Engineer: The target is a bacterial antibiotic biosynthesis monooxygenase, with this sequence: MLAVLFEVTVATPHRQRYLDLAALLRPQLDTIPGFISIKRFQSLTDSNRVLSLSWWENEHAISQWRQFEAHRMAQSEGKAQLFDGYRIHICEVVRQHEFQRSTRSEPAS

The starting binder is a nanobody, numbered sequentially along its chain: EVQLVESGGGLVQAGESLRLSCAASGSLENVLIAGWYRQPPGKQREGVAAITIEGMLMYAESVKGRFAISKANAKNTVYLQMNSLRPEDTAVYYCKVVTVKGDYWGQGTQVTVSS

Backbone model:
Amino acid sequence: MLAVLFEVTVATPHRQRYLDLAALLRPQLDTIPGFISIKRFQSLTDSNRVLSLSWWENEHAISQWRQFEAHRMAQSEGKAQLFDGYRIHICEVVRQHEFQRSTRSEPAS
Amino acid sequence: EVQLVESGGGLVQAGESLRLSCAASGSLENVLIAGWYRQPPGKQREGVAAITIEGMLMYAESVKGRFAISKANAKNTVYLQMNSLRPEDTAVYYCKVVTVKGDYWGQGTQVTVSS
């Protein structure tokens, strides 16, 4: 199981367009063999920076997605027109542990 | 309302072949991608193969070289040719079609491969 860390810098005027394109591609992403899940995170300190964290079964699945994504971006508009920069890391999980609270009581606001 | 109907499943011996079909009961417009999933006994559903409207083919690594996805646009039908079947290919196979209006799923067809 592999994680893909896709960090993008997209200026504020283009950010909604990036998110709209990602939402359009999301249903197709679910159909790519070997895709597990994806979530996007906004930097707390840089409003122009977004992290996409996705999980994949293997590198073969990632390669097929990258080819598909590149083809789609070339058809609608190139990544270079939306992004000021990006970085991709493909990572293996070395160690994992998890905590999840099953019940939480909070005061009424 | 469009319904997808899978067919072609069954019981076969290891090394044999099956061809699955997924036919739409109504008009499918603006299809973006179609694919096959499978759910092995006691496991989560997993993607097997996909084909885009432009004809790009994608496969799970475990089936690449043995399975082939194709489509017949005139018949609104997607196929999965499964060759050199193995016991681990035993699963319920589901068809999925993604359109601009939403996703459609078939009800599934059982494939059982005995050793």

Analyst: All structures and outcomes here are computed predictions about the interface, with no experiment behind them.

Engineer: How does the binder fare with I33R/Y59H?

Analyst: Binder I33, in CDR1, rests against target Q28 and T31, while the backbone of Y59, in CDR2, hydrogen-bonds to target H60 and Q64. The candidate is a predicted loss. It has no reliable pose, so its new contacts are unknown. A charged arginine may suit that packing site poorly, but either swap could be responsible.

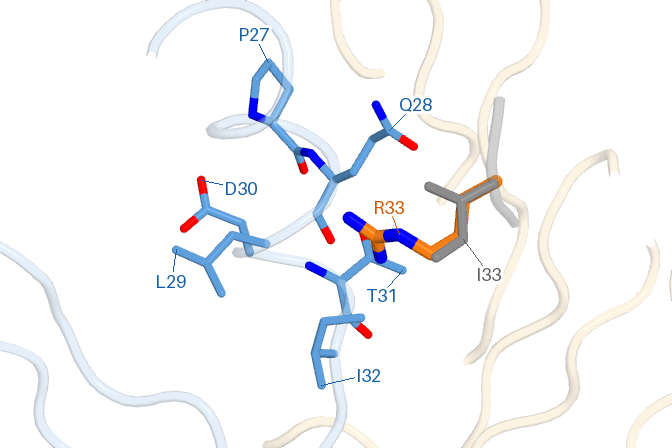
I33R is overlaid on the earlier pose, with the old side chain gray, the new one orange and target residues, including Q28 and T31, blue. Throughout, dashed lines are the polar contacts of just the one model drawn; the description keeps to bonds found in a majority of the models.

Engineer: What about G35E/A50S?

Analyst: Binder G35 only grazes target T31, and binder A50 sits against that same threonine. The calculation disfavors the pair and yields no trustworthy placement. Both swaps add polarity, and glutamate adds bulk and charge where there may be little room.

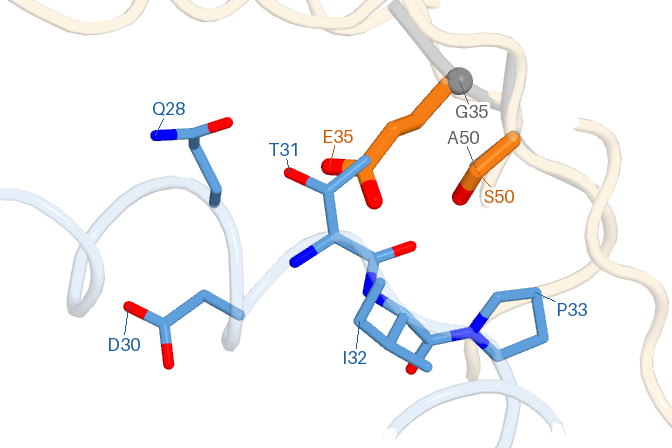
G35E/A50S is superimposed on the earlier pose near target D30, T31 and P33.

Engineer: And A50W/Y59P?

Analyst: These replace the alanine against target T31 and the tyrosine whose backbone bonds to target H60 and Q64. The result is a predicted loss, with the binding geometry unresolved. Tryptophan could crowd the site, or proline could constrain the backbone unhelpfully.

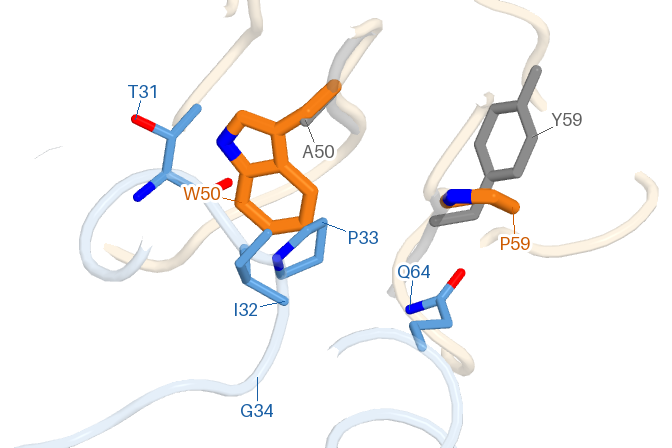
A50W/Y59P is laid onto the earlier pose beside target T31, P33 and Q64.

Engineer: What does I33Y/V98T do?

Analyst: Binder I33 meets target Q28 and T31, and V98, in CDR3, lies against target P27. This candidate is disfavored, and no dependable complex emerges. Tyrosine may be too large, while threonine keeps valine's shape but offers the proline ring a less hydrophobic partner.

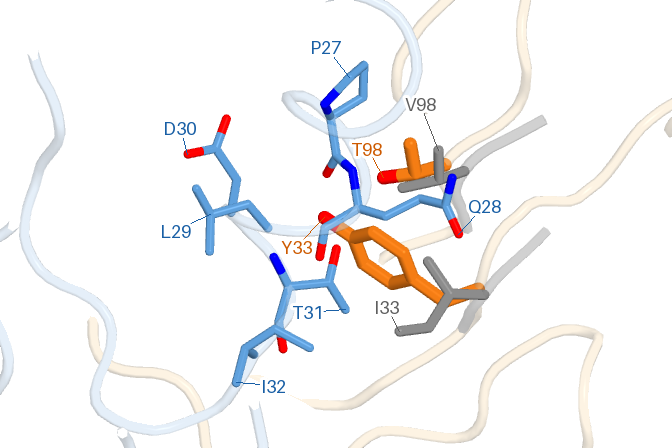
I33Y/V98T is overlaid on the earlier pose near target P27, Q28 and T31.

Engineer: How about I33F/L57N?

Analyst: Along with the isoleucine on target Q28 and T31, this changes binder L57, which brushes target Q64. A loss is predicted, without a pose firm enough to read. A rigid ring may fit less well than branched isoleucine, though the asparagine could also matter.

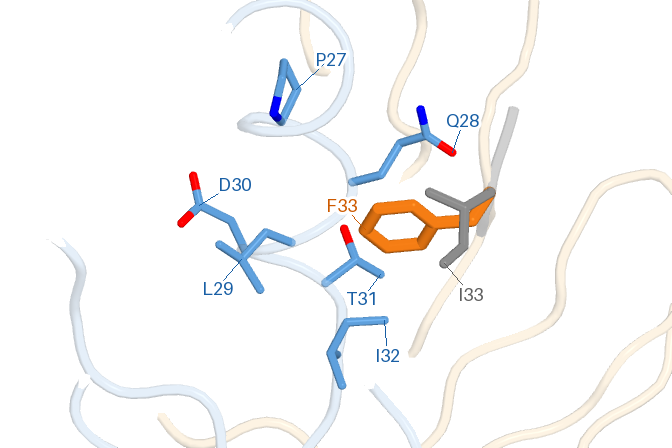
I33F is placed on the earlier pose among target residues P27 through I32.

Engineer: What happens with L32S/M58N?

Analyst: Binder L32 leans on target Q28, and binder M58 reaches target I32, P33, Q64 and F68. The calculation disfavors these swaps. The docking is uncertain, but two shorter, polar side chains plausibly give up useful hydrophobic packing.

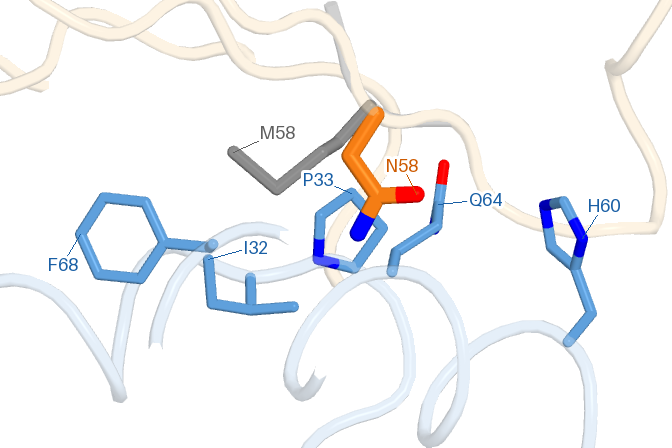
M58N is superimposed on the earlier pose beside target I32, P33, Q64 and F68.

Engineer: And L32N/M58Q at the same positions?

Analyst: The leucine again starts on target Q28, and the methionine among target I32, P33, Q64 and F68. This too is a predicted loss with no clear pose. Glutamine roughly keeps methionine's reach, so length alone seems insufficient, at least when L32 also turns polar.

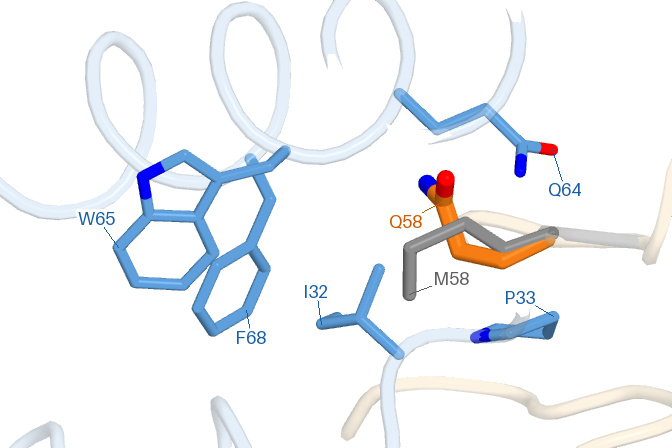
M58Q is laid onto the earlier pose near target I32, P33, Q64 and F68.

Engineer: What comes of M58L/V98L?

Analyst: Binder M58 spans that same patch, and V98 contacts target P27. The pair is disfavored by the calculation, and its contacts cannot be assigned with confidence. Both positions stay hydrophobic, which suggests that shape matters at one or both. The starting sequence is still the working design.

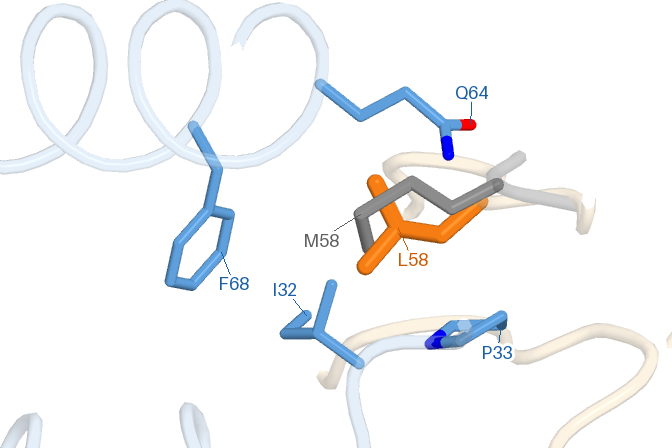
M58L is shown with target I32, P33, Q64 and F68.

Engineer: How does G35P/Y59T fare?

Analyst: Binder G35 has only a glancing contact with target T31, and Y59 bonds through its backbone to target H60 and Q64. This is a predicted gain, and both swaps enter the working design. P35 now presses against T31, and T59 keeps the backbone bonds, although binder Y37 loses its hydrogen bond to the backbone of target D30. Proline may fill a gap, or threonine may suit the local backbone better. Their contributions cannot be separated here.

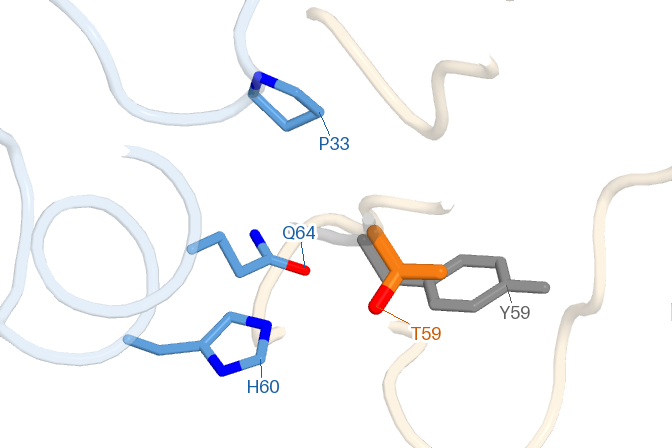
Y59T is shown beside target P33, H60 and Q64.

Engineer: From there, what about T59S/V100I?

Analyst: Binder T59 holds the backbone bonds to target H60 and Q64, while V100, in CDR3, has no lasting target contact. The calculation disfavors the candidate. S59 keeps those bonds and I100 gains no steady partner, so the contacts do not explain the result.

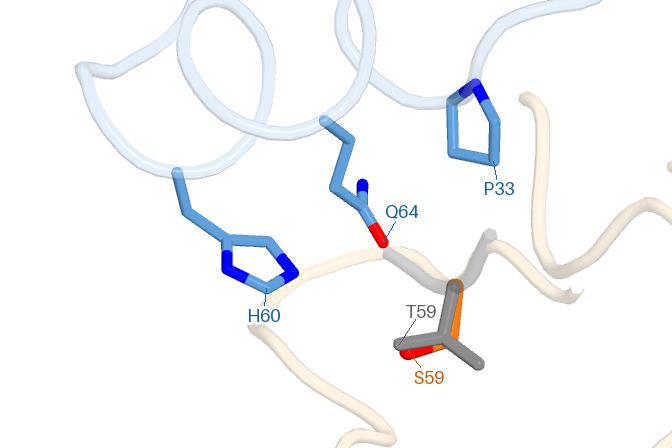
T59S appears with target P33, H60 and Q64.

Engineer: And T59S/K101R?

Analyst: This changes the same threonine at target H60 and Q64, plus binder K101, which makes no consistent target contact. The predicted loss is large. The backbone bonds persist, R101 finds no stable partner, and the backbone of binder L32 even gains a hydrogen bond to target R72. None of that accounts for the drop. Serine is common to both losses, but is never tested alone.

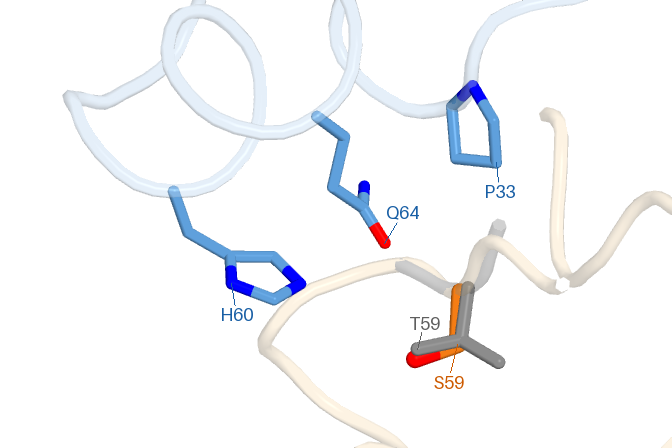
T59S is drawn near target P33, H60 and Q64.

Engineer: What does P35G/V100I do?

Analyst: Binder P35 rests on target T31, and V100 lacks a regular contact. The outcome is a predicted loss. Glycine hardly reaches T31, yet binder Y37 regains its bond to the target D30 backbone, binder A50 settles against T31, and binder K96 hydrogen-bonds to it. The cost might lie in the missing proline or in an indirect effect of I100.

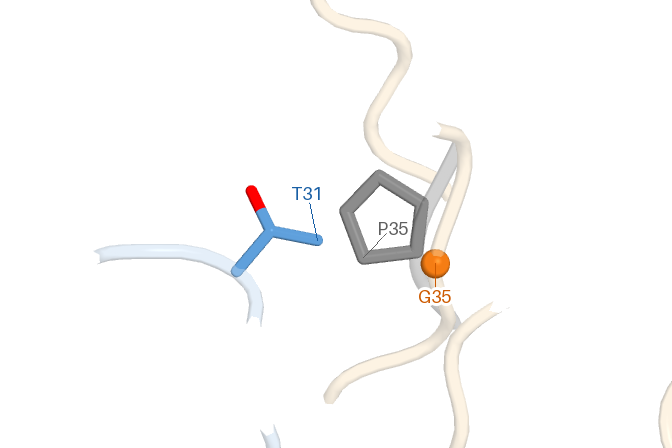
P35G is shown next to target T31.

Engineer: How about I33R/L57M?

Analyst: Binder I33 lies against target Q28 and T31, and L57 skims target Q64. The calculation strongly disfavors this candidate and gives no reliable pose. Arginine at 33 has now lost with different partner swaps, suggesting that a long, charged side chain fits this helix surface poorly.

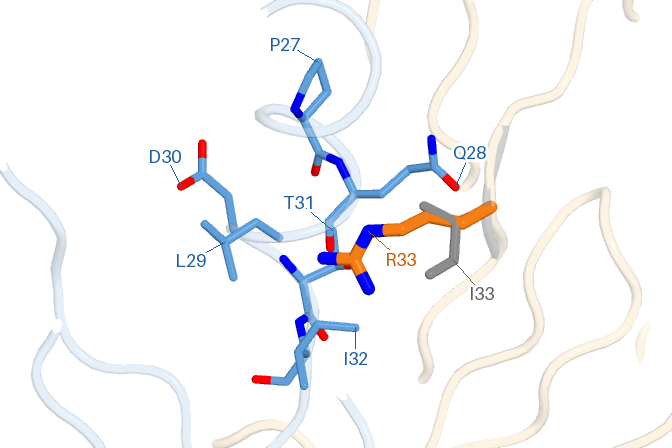
I33R is overlaid on the earlier pose among target residues P27 through I32.

Engineer: What happens with I33F/M58I?

Analyst: In the working design, I33 contacts target Q28 and T31, and M58 contacts target I32 and Q64. A large loss is predicted, with the binder's placement uncertain. Both swaps preserve hydrophobic character, so the ring's bulk or the loss of methionine's flexible reach may be the problem.

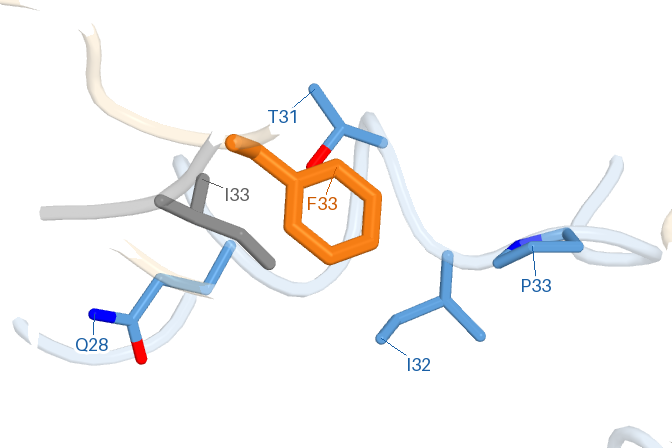
I33F appears beside target Q28, T31, I32 and P33.

Engineer: And P35G/D103T?

Analyst: Binder P35 sits on target T31, while D103, in CDR3, has no steady partner on the target. The calculation favors this candidate, and it becomes the working design, with T59 retained. G35 only grazes T31, and T103 lightly touches target P27. Binder Y37 recovers its bond to the target D30 backbone, and binder A50 and M58 both gain packing against target P33.

Restoring glycine is disfavored alongside V100I, so D103T is a plausible contributor, perhaps by removing a charge near P27. No candidate isolates it, however.

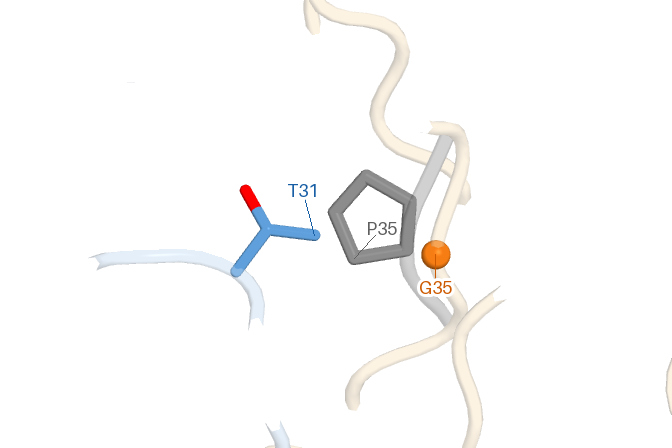
P35G is drawn with target T31.

Engineer: What comes of M56I/T59P?

Analyst: Binder M56 lies across target Q64, Q67 and F68, and T59 makes the backbone bonds to target H60 and Q64. This is a predicted loss. I56 contacts target H71 instead, binder M58 trades target P33 for F68, and P59 keeps the backbone bonds. Branched isoleucine may cover the helix less well than methionine, though proline could carry its own cost.

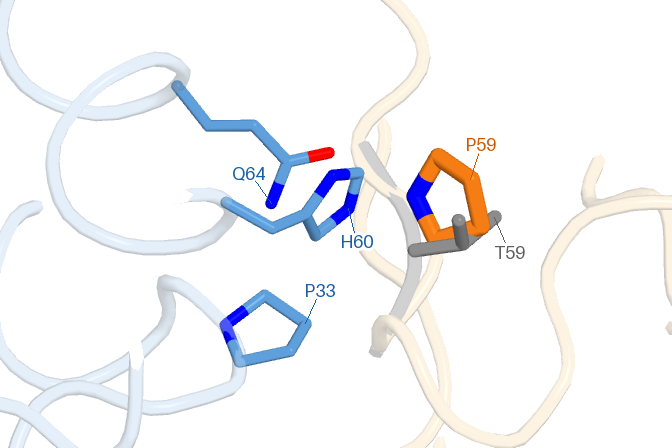
T59P is shown near target P33, H60 and Q64.

Engineer: How does T52A/T59V fare?

Analyst: Binder T52 touches target F68, and T59 bonds to target H60 and Q64. The pair is disfavored by the calculation. Both new residues keep those contacts, and binder A50 adds packing on target T31, so the contacts offer no clear cause. Each swap removes a hydroxyl, which might matter to the binder's own structure.

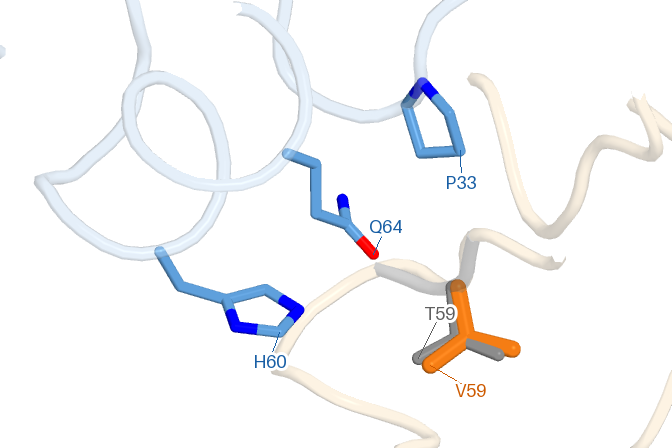
T59V appears beside target P33, H60 and Q64.

Engineer: What about I33P/E54D?

Analyst: Binder I33 rests on target Q28 and T31, and E54 just brushes target Q75. The prediction is a loss. The new proline contacts target P27, Q28 and T31. D54 meets target F68 and H71 and forms a salt bridge with R72, but also sits near the target's negatively charged E77.

Elsewhere, binder A50 gains contact with target T31, while binder T52 packs against target Q28 and the I53 backbone hydrogen-bonds to it. Binder L32 leaves Q28, M58 leaves target P33, and E61 loses its hydrogen bond to target N58. Charge repulsion and these lost contacts may outweigh the additions.

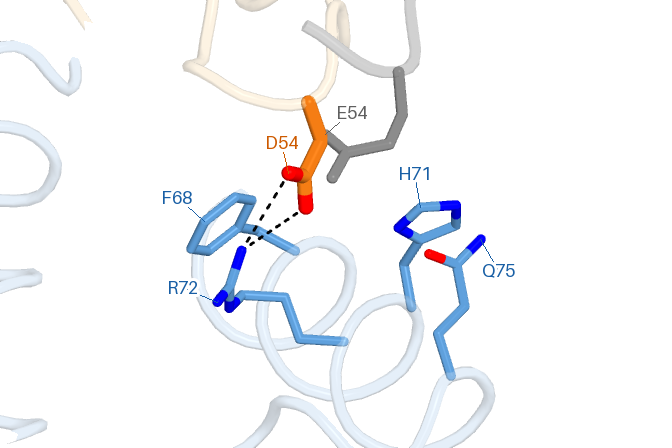
E54D is shown with target F68, H71, R72 and Q75.

Engineer: Which design comes out best overall?

Analyst: The working design carrying Y59T/D103T, with glycine back at 35, which is a large predicted gain over the start. Its modelled interface has moderate confidence, and its sequence is: EVQLVESGGGLVQAGESLRLSCAASGSLENVLIAGWYRQPPGKQREGVAAITIEGMLMTAESVKGRFAISKANAKNTVYLQMNSLRPEDTAVYYCKVVTVKGTYWGQGTQVTVSS

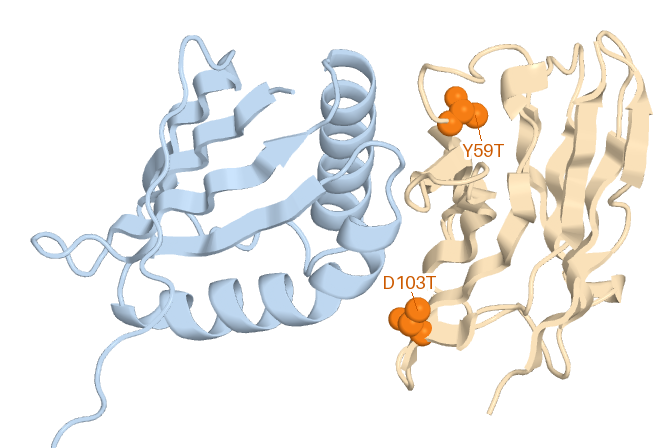
The whole final complex shows the target in pale blue and the binder in pale orange, with the Y59T/D103T side chains as orange spheres.

Engineer: So what does this target want from a binder?

Analyst: The predictions favor aliphatic side chains on the target helix around P27 to T31: binder L32 on Q28, I33 on Q28 and T31, and V98 on P27. Binder Y37 and K96 add hydrogen bonds to the target D30 backbone and T31, respectively, and small A50 fits against target P33.

Flexible methionines appear to suit the neighboring surface, with binder M56 across target Q64, Q67 and F68, and M58 bridging target I32, P33 and Q64. Binder T52 also meets F68. Framework E61 hydrogen-bonds to target N58 and joins binder K64 against target H60. Binder position 59 bonds through its backbone to H60 and Q64, and the favored combination has threonine both there and at 103.

The calculation disfavors candidates with arginine, an aromatic ring or proline at binder 33, polar residues at 32 and 58, or a branched replacement for either methionine. Since all swaps come in pairs, these preferences are inferences, and added contacts alone do not ensure a predicted gain.